Target, a bacterial VapC family toxin of a type II toxin-antitoxin system: MKILLDTHLLIWAKTLPARLPQAAREAIVDELAAPYFSTVSIWEASIKFGLGRDDSSLVEPRRLRSVLLESGFEELDLSARHALAVSDLPLHHGDPFDRMLITQAKLEAMLFLTADKELAEYGDPVRLVG

Starting nanobody: QVQLVESGGGLVQAGGSLRLSCAASGRTSSIYRMGWFRQAPGKERDIVAAIFVSDGTTYYADSVKGRFTISRDNAKNTVYLQMNSLKPEDTAVYYCNAKERSFGEPGGVSSWGQGTQVTVSS

This is the structural model for those sequences.
Amino acid sequence: MKILLDTHLLIWAKTLPARLPQAAREAIVDELAAPYFSTVSIWEASIKFGLGRDDSSLVEPRRLRSVLLESGFEELDLSARHALAVSDLPLHHGDPFDRMLITQAKLEAMLFLTADKELAEYGDPVRLVG
Amino acid sequence: QVQLVESGGGLVQAGGSLRLSCAASGRTSSIYRMGWFRQAPGKERDIVAAIFVSDGTTYYADSVKGRFTISRDNAKNTVYLQMNSLKPEDTAVYYCNAKERSFGEPGGVSSWGQGTQVTVSS
């Protein structure tokens, strides 16, 4: 099962693991799971780290990427195919990072894990874990 | 290839303690996670605890949190499971697991030990 984590879950997994919901923790260590992070999440983290807001400032983005790779996460690059397909996603939610992540998960046949209740409206492949 | 050898299982009374050890040998440089799983009779194999090599982050099943501690000796590629306050429900075969990064294999590749029996009598 390919599993794409949203940006906050990735940051929590490597900085504040006690905040990570049990279902997300189990998914990361599941024998049959292949956990992924998107370069979209690295981009989001880079922007928000520079702003110094919320949990996104807890880890420098270069370090976040390095630790995720060392922890066996696979890196998902952003392609033109992903970027073009985002226009087909319904306008339930305005955050461009989340919209891109959901689009990537759909196109790459991944389960998308998020603690954001607003994203559950998209249905498959979004899985609420918080 | 990675080879895993478990030790430390046995029979213990409820409330007692055991310490499991797992030594990794072979091509260990690609191991990114080690852990313990257990399988009770008639049940599926379940995660007990895991530790990530790079940053030492640990994960525990809710059923063992506060009672079990996973730790690692990097110099010897050995992982330990300290099991305290054992309950009859902890009775199972305990398996050591190592996950390795593997080019072209999302999520990597698992290696498993042969298992060690832990029996907790009431």

The site joins a largely helical stretch of the target, Lys14 to Val29, with the helix carrying Glu70 and Ser71 and the strand residues Tyr36 and Glu74. Numbering is sequential along each chain, with no antibody scheme. Mutated residues are the binder's, and the partners they touch are the target's. All structures and binding effects here are computed, not measured.

The starting nanobody, the initial working design, receives p.Phe52Tyr + p.Asp55Gly + p.Glu105Tyr. In CDR2, Phe52 packs against Val29 and Ser71 and Asp55 pairs with Lys14, while Glu105 in CDR3 grazes Glu74. The mutant is predicted to perform far worse. It has no reliable pose, but glycine cannot keep the salt bridge, a plausible cost.

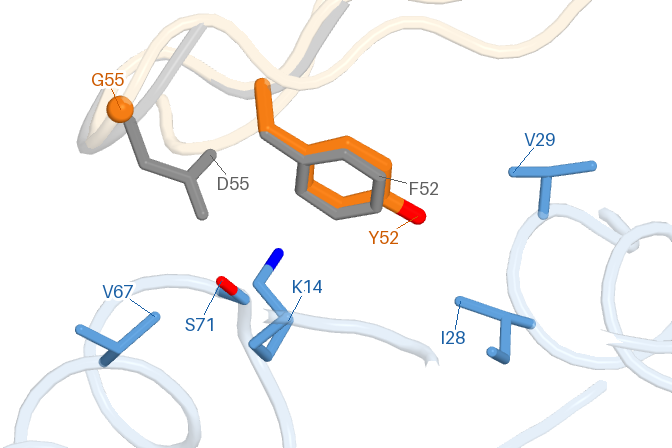
p.Phe52Tyr + p.Asp55Gly overlaid on the earlier pose near Lys14, Val29 and Ser71, with old side chains gray, new ones orange and target residues blue. Throughout, dashed lines are the polar contacts of just the one model drawn; the description keeps to bonds found in a majority of the models.

With p.Asp55Asn + p.Tyr59Asp, the mutations fall on the Lys14 salt bridge and a CDR2 ring lying against Leu20, Arg25 and Val29. Predicted affinity turns out far lower. No dependable pose emerges; losing both a charge pair and hydrophobic cover may be responsible.

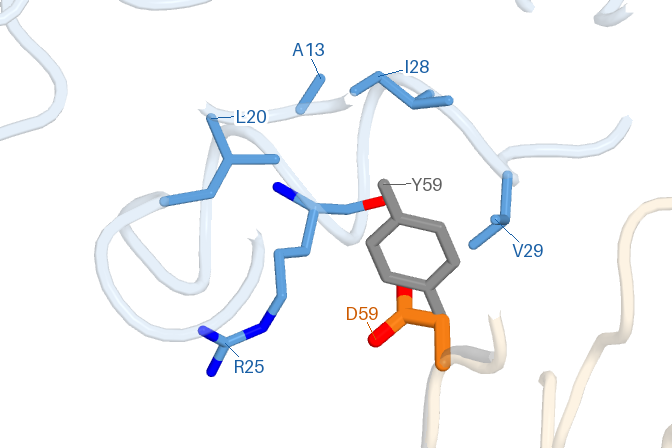
p.Tyr59Asp overlaid on the earlier pose near Leu20, Arg25 and Val29.

In CDR3, p.Lys99Arg + p.Arg101Asn replaces a lysine that brushes Glu31 and an arginine that brushes Leu69 and Glu70. All told, the mutant is expected to bind far more weakly. Its placement is uncertain, and such light contacts do not explain the drop.

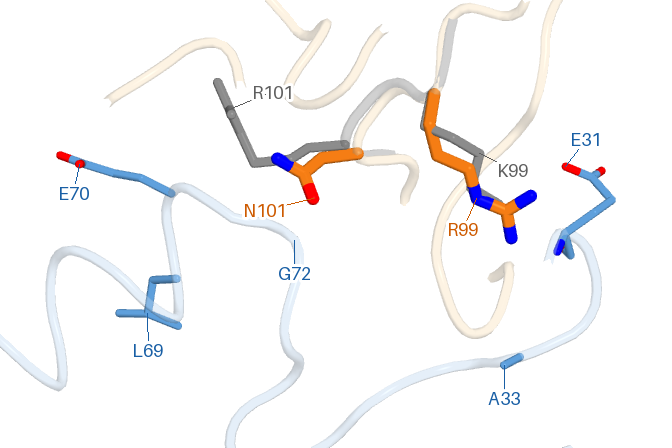
p.Lys99Arg + p.Arg101Asn overlaid on the earlier pose near Glu31, Ala33 and Glu70.

The mutant p.Ser54Phe + p.Arg101Ser + p.Val109Lys alters Ser54, which rests on Glu70 from CDR2, along with Arg101 and Val109, a CDR3 residue without a steady partner. Compared with the working design, it is computed to be far worse. The pose is unresolved, though a bulky ring may suit the polar surface at Glu70 poorly.

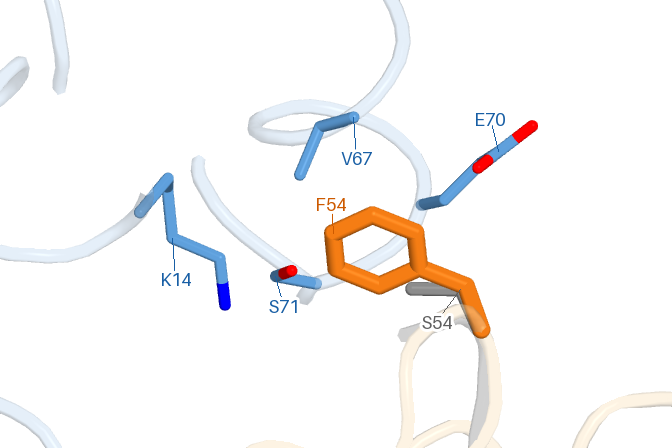
p.Ser54Phe overlaid on the earlier pose near Val67, Glu70 and Ser71.

In p.Tyr32Leu + p.Arg101Val + p.Gly107Asn, CDR1's Tyr32 starts out against Ser71 and Gly72, Arg101 near Glu70, and CDR3's Gly107 skimming Ala33, Ala34 and Glu74. Modelled performance is far worse. There is no trustworthy pose; the loop may need glycine's flexibility beside the target's strands.

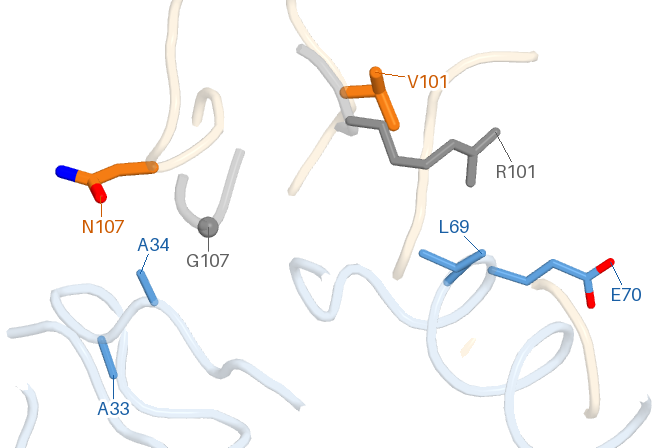
p.Gly107Asn + p.Arg101Val overlaid on the earlier pose near Ala33, Ala34 and Glu70.

The pair p.Lys99Arg + p.Phe103Pro changes the lysine near Glu31 and a CDR3 phenylalanine with no stable contact. Predicted affinity is higher, and this becomes the working design. Arg99 hydrogen-bonds to the backbone of Glu31 and Ala33, as suits a guanidinium group with several donors. Pro103 has no steady partner but may stiffen the loop. Arg99 also appeared in a much weaker mutant, so its effect probably depends on the accompanying changes.

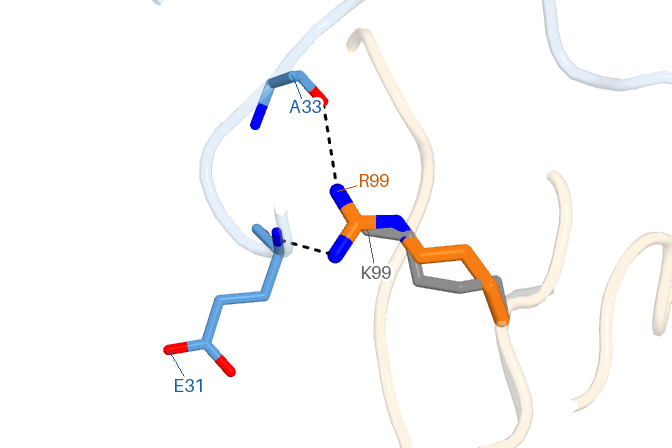
p.Lys99Arg beside Glu31 and Ala33.

On this background, p.Tyr32Leu + p.Phe52Asp + p.Arg101Lys replaces the two rings flanking Ser71 and an arginine now bonded to Glu70's backbone. Overall, the mutant is predicted to bind more weakly. Leu32 keeps only Gly72, and Lys101 has no steady contact. Asp52 pairs with Lys14 and bonds to Ser71 but leaves Val29, while binder Arg33 shifts its backbone bond from Val29 to Ser71. The polar gains apparently do not repay the losses around Val29.

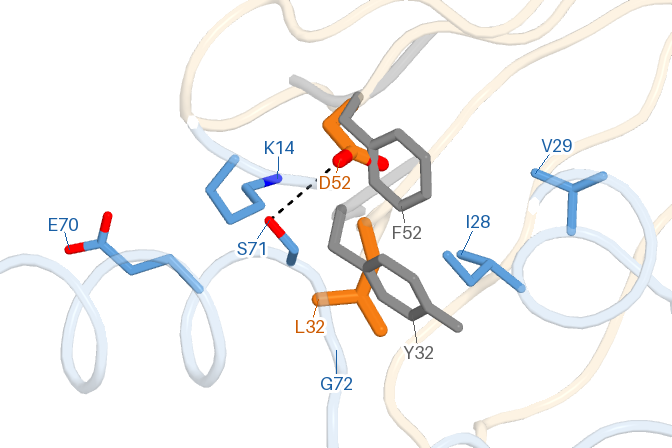
p.Phe52Asp + p.Tyr32Leu near Lys14, Val29, Ser71 and Gly72.

The mutant p.Arg33Tyr + p.Ser54Gly + p.Arg99Pro removes Ser54 from Glu70 and both arginines that grip target backbone: CDR1's Arg33 at Ile28 and Val29, and Arg99 at Glu31 and Ala33. Against the working design, the prediction is far worse. It finds no convincing pose, plausibly because neither replacement reproduces arginine's hydrogen bonds.

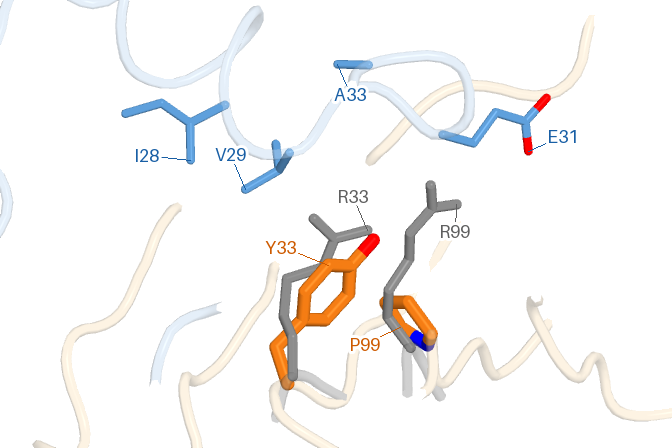
p.Arg33Tyr + p.Arg99Pro overlaid on the earlier pose near Ile28, Val29, Glu31 and Ala33.

With p.Tyr32Asn + p.Pro106Tyr, the residues replaced are the ring on Ser71 and Gly72 and a CDR3 proline against Tyr36. The mutant performs far worse in the model. Its pose is uncertain; proline may have been holding the loop in shape.

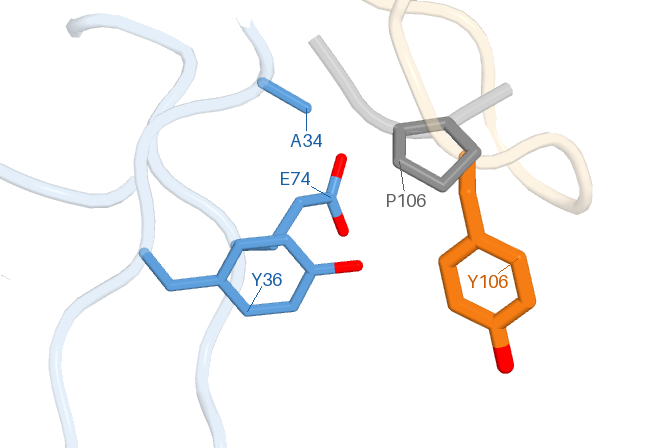
p.Pro106Tyr overlaid on the earlier pose near Ala34, Tyr36 and Glu74.

The combination p.Arg33Tyr + p.Arg99Lys + p.Arg101Ser exchanges three arginines bonded to target backbone, at Ile28 and Val29, Glu31 and Ala33, and Glu70 respectively. Computed affinity is far lower. Tyr33 only packs against Val29, Lys99 touches Glu31 and bonds to Asp30's backbone, and Ser101 has no steady partner. Despite gains elsewhere, the lost arginine bonds seem costly, and keeping a positive charge at 99 does not rescue this mutant.

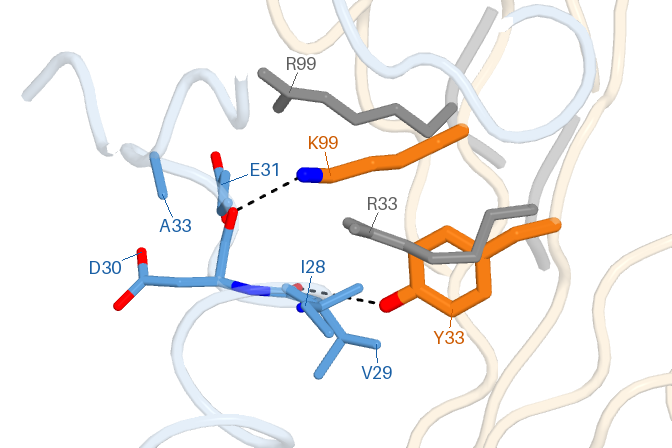
p.Arg99Lys + p.Arg33Tyr near Val29, Asp30 and Glu31.

In p.Arg33Gly + p.Ser54Glu, the arginine on Ile28 and Val29 and the serine on Glu70 are changed. On balance, far weaker binding is expected. No pose is reliable, but glycine removes the arginine's reach, and Glu54 could repel target Glu70.

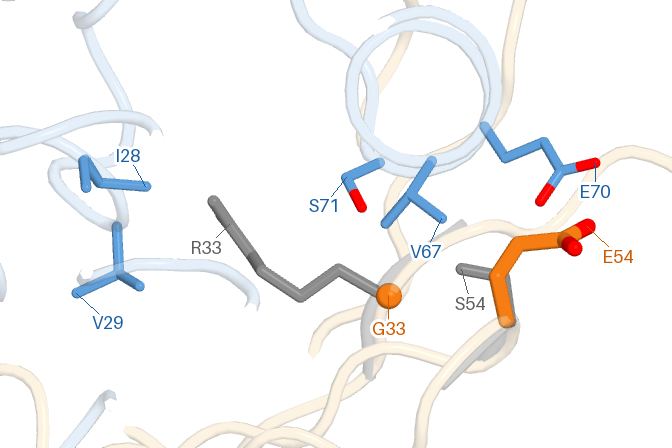
p.Arg33Gly + p.Ser54Glu overlaid on the earlier pose near Val29 and Glu70.

The pair p.Tyr32Ala + p.Pro106Trp revisits the contacts with Ser71, Gly72 and Tyr36. Relative to the working design, it is modelled as far worse. The pose is doubtful; lost packing at 32 and a bulky ring in place of proline could each contribute.

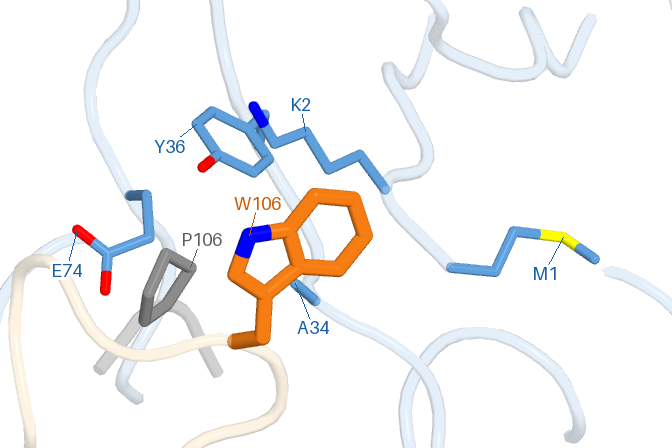
p.Pro106Trp near Ala34, Tyr36 and Glu74.

The mutant p.Met34Leu + p.Phe52Trp + p.Tyr59Ile changes a CDR1 methionine without steady contact, the ring on Val29 and Ser71, and the ring on Arg25 and Val29. It is predicted to perform better and becomes the working design. Trp52 adds packing on Ile28 and a hydrogen bond to Ser71's backbone, Ile59 keeps both partners, and Leu34 still has none. Indole, offering a broad face and a donor together, is the likeliest contributor, though it is not tested alone.

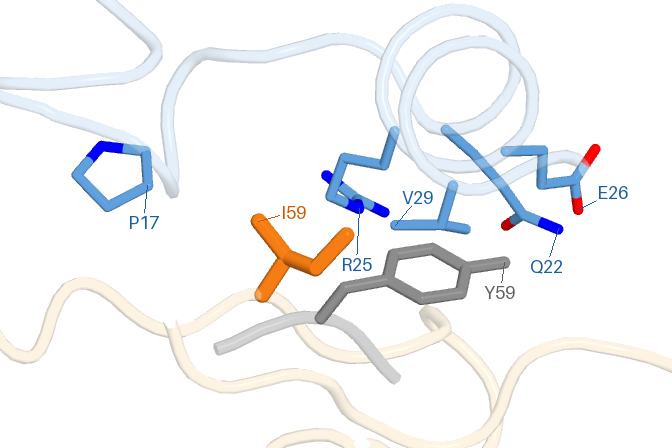
p.Tyr59Ile near Arg25 and Val29.

Next, p.Tyr32Leu + p.Ala50Met + p.Ser54Asn alters the tyrosine on Ser71 and Gly72, a CDR2 alanine just reaching Val29, and the serine on Glu70. Modelled affinity turns out higher, and all three mutations carry forward. Met50 packs against Val29, while Asn54 keeps Glu70 and hydrogen-bonds to Ser71 and Val67's backbone. Leu32 touches only Gly72, and binder Arg101 loses its Glu70 bond. Fuller cover of Val29 and the amide's bonds probably outweigh those losses.

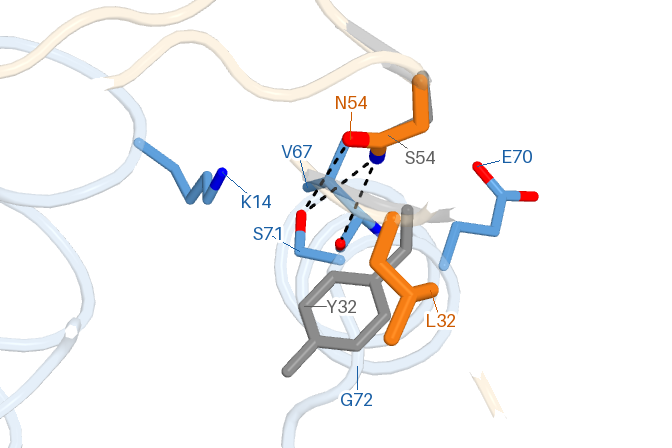
p.Ser54Asn + p.Tyr32Leu near Val67, Glu70, Ser71 and Gly72.

With p.Asn54Ile + p.Thr58Trp + p.Gly107Ala, the changes reach that amide, a CDR2 threonine grazing Pro17, and a glycine whose backbone now bonds to Glu74. All told, predicted binding is weaker. Ile54 retains only packing on Glu70, Trp58 lies on Pro17 and Ala18, and Ala107 trades the Glu74 bond for contact with Ala34. Binder Arg99 and Trp112 also lose bonds to Ala33 and Glu31. The added packing seems a poor exchange for these hydrogen bonds.

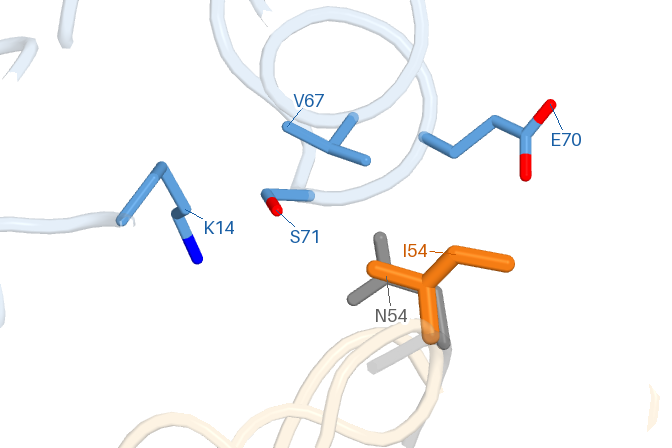
p.Asn54Ile near Val67, Glu70 and Ser71.

In p.Thr57Leu + p.Ile59Ser + p.Ser110Thr, CDR2's Thr57 begins bonded to Lys14, Ile59 against Arg25 and Val29, and CDR3's Ser110 lightly on Glu31. The computed comparison with the working design is far worse. No pose is dependable, but leucine lacks the hydroxyl for Lys14, and serine would leave Val29 less covered.

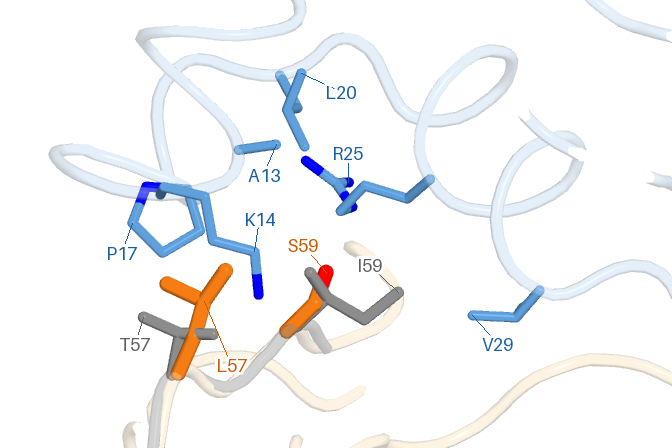
p.Ile59Ser + p.Thr57Leu overlaid on the earlier pose near Lys14, Arg25 and Val29.

The pair p.Pro106Met + p.Gly107Asp replaces two residues holding Glu74, through packing and a backbone bond respectively. Predicted performance is far worse. The placement is unresolved; the loop may lose its shape, and aspartate could repel Glu74.

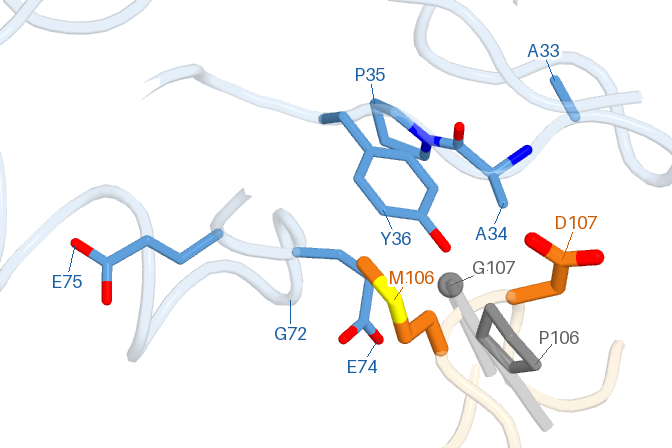
p.Pro106Met + p.Gly107Asp overlaid on the earlier pose near Ala34, Tyr36 and Glu74.

The best design carries p.Tyr32Leu + p.Met34Leu + p.Ala50Met + p.Phe52Trp + p.Ser54Asn + p.Tyr59Ile + p.Lys99Arg + p.Phe103Pro. It is predicted to bind far better than the start, with a confidently modelled interface.

Final sequence: QVQLVESGGGLVQAGGSLRLSCAASGRTSSILRLGWFRQAPGKERDIVAMIWVNDGTTIYADSVKGRFTISRDNAKNTVYLQMNSLKPEDTAVYYCNARERSPGEPGGVSSWGQGTQVTVSS

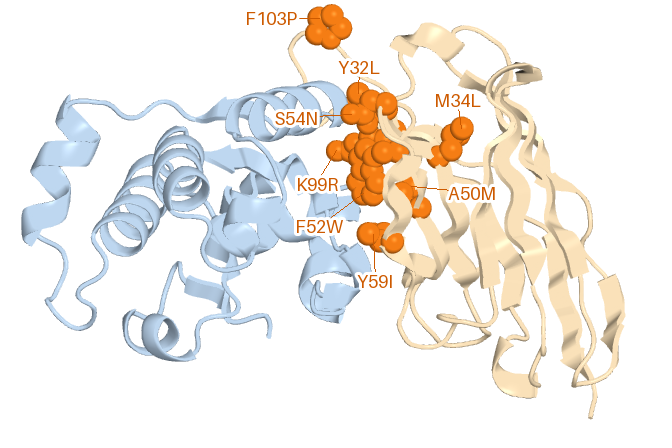
The final complex, target pale blue and binder pale orange, with side chains that differ from the start as orange spheres.

The predictions favor hydrophobic cover around target Val29, supplied by binder Met50, Trp52 and Ile59 with framework Phe37 and Ile47. Around that core, they favor hydrogen bonds to target backbone: arginines at 33 and 99 for Val29, Glu31 and Ala33, the indole at 52 for Ser71, and a small neutral amide at 54 for Val67. Binder Asp55 and Thr57 hold target Lys14, Asp62 pairs with target Arg25, and Pro106 and Gly107 fit against target Glu74.

They disfavor small polar residues at 52 or 59, bulky hydrophobic or acidic residues at 54, and replacing Arg33, Arg99, Asp55, Pro106 or Gly107. Arg101 is also worth keeping, since every mutant replacing it is predicted weaker, though it has no steady contact in the final interface. Because the mutations always come in groups, each single-position preference remains an inference.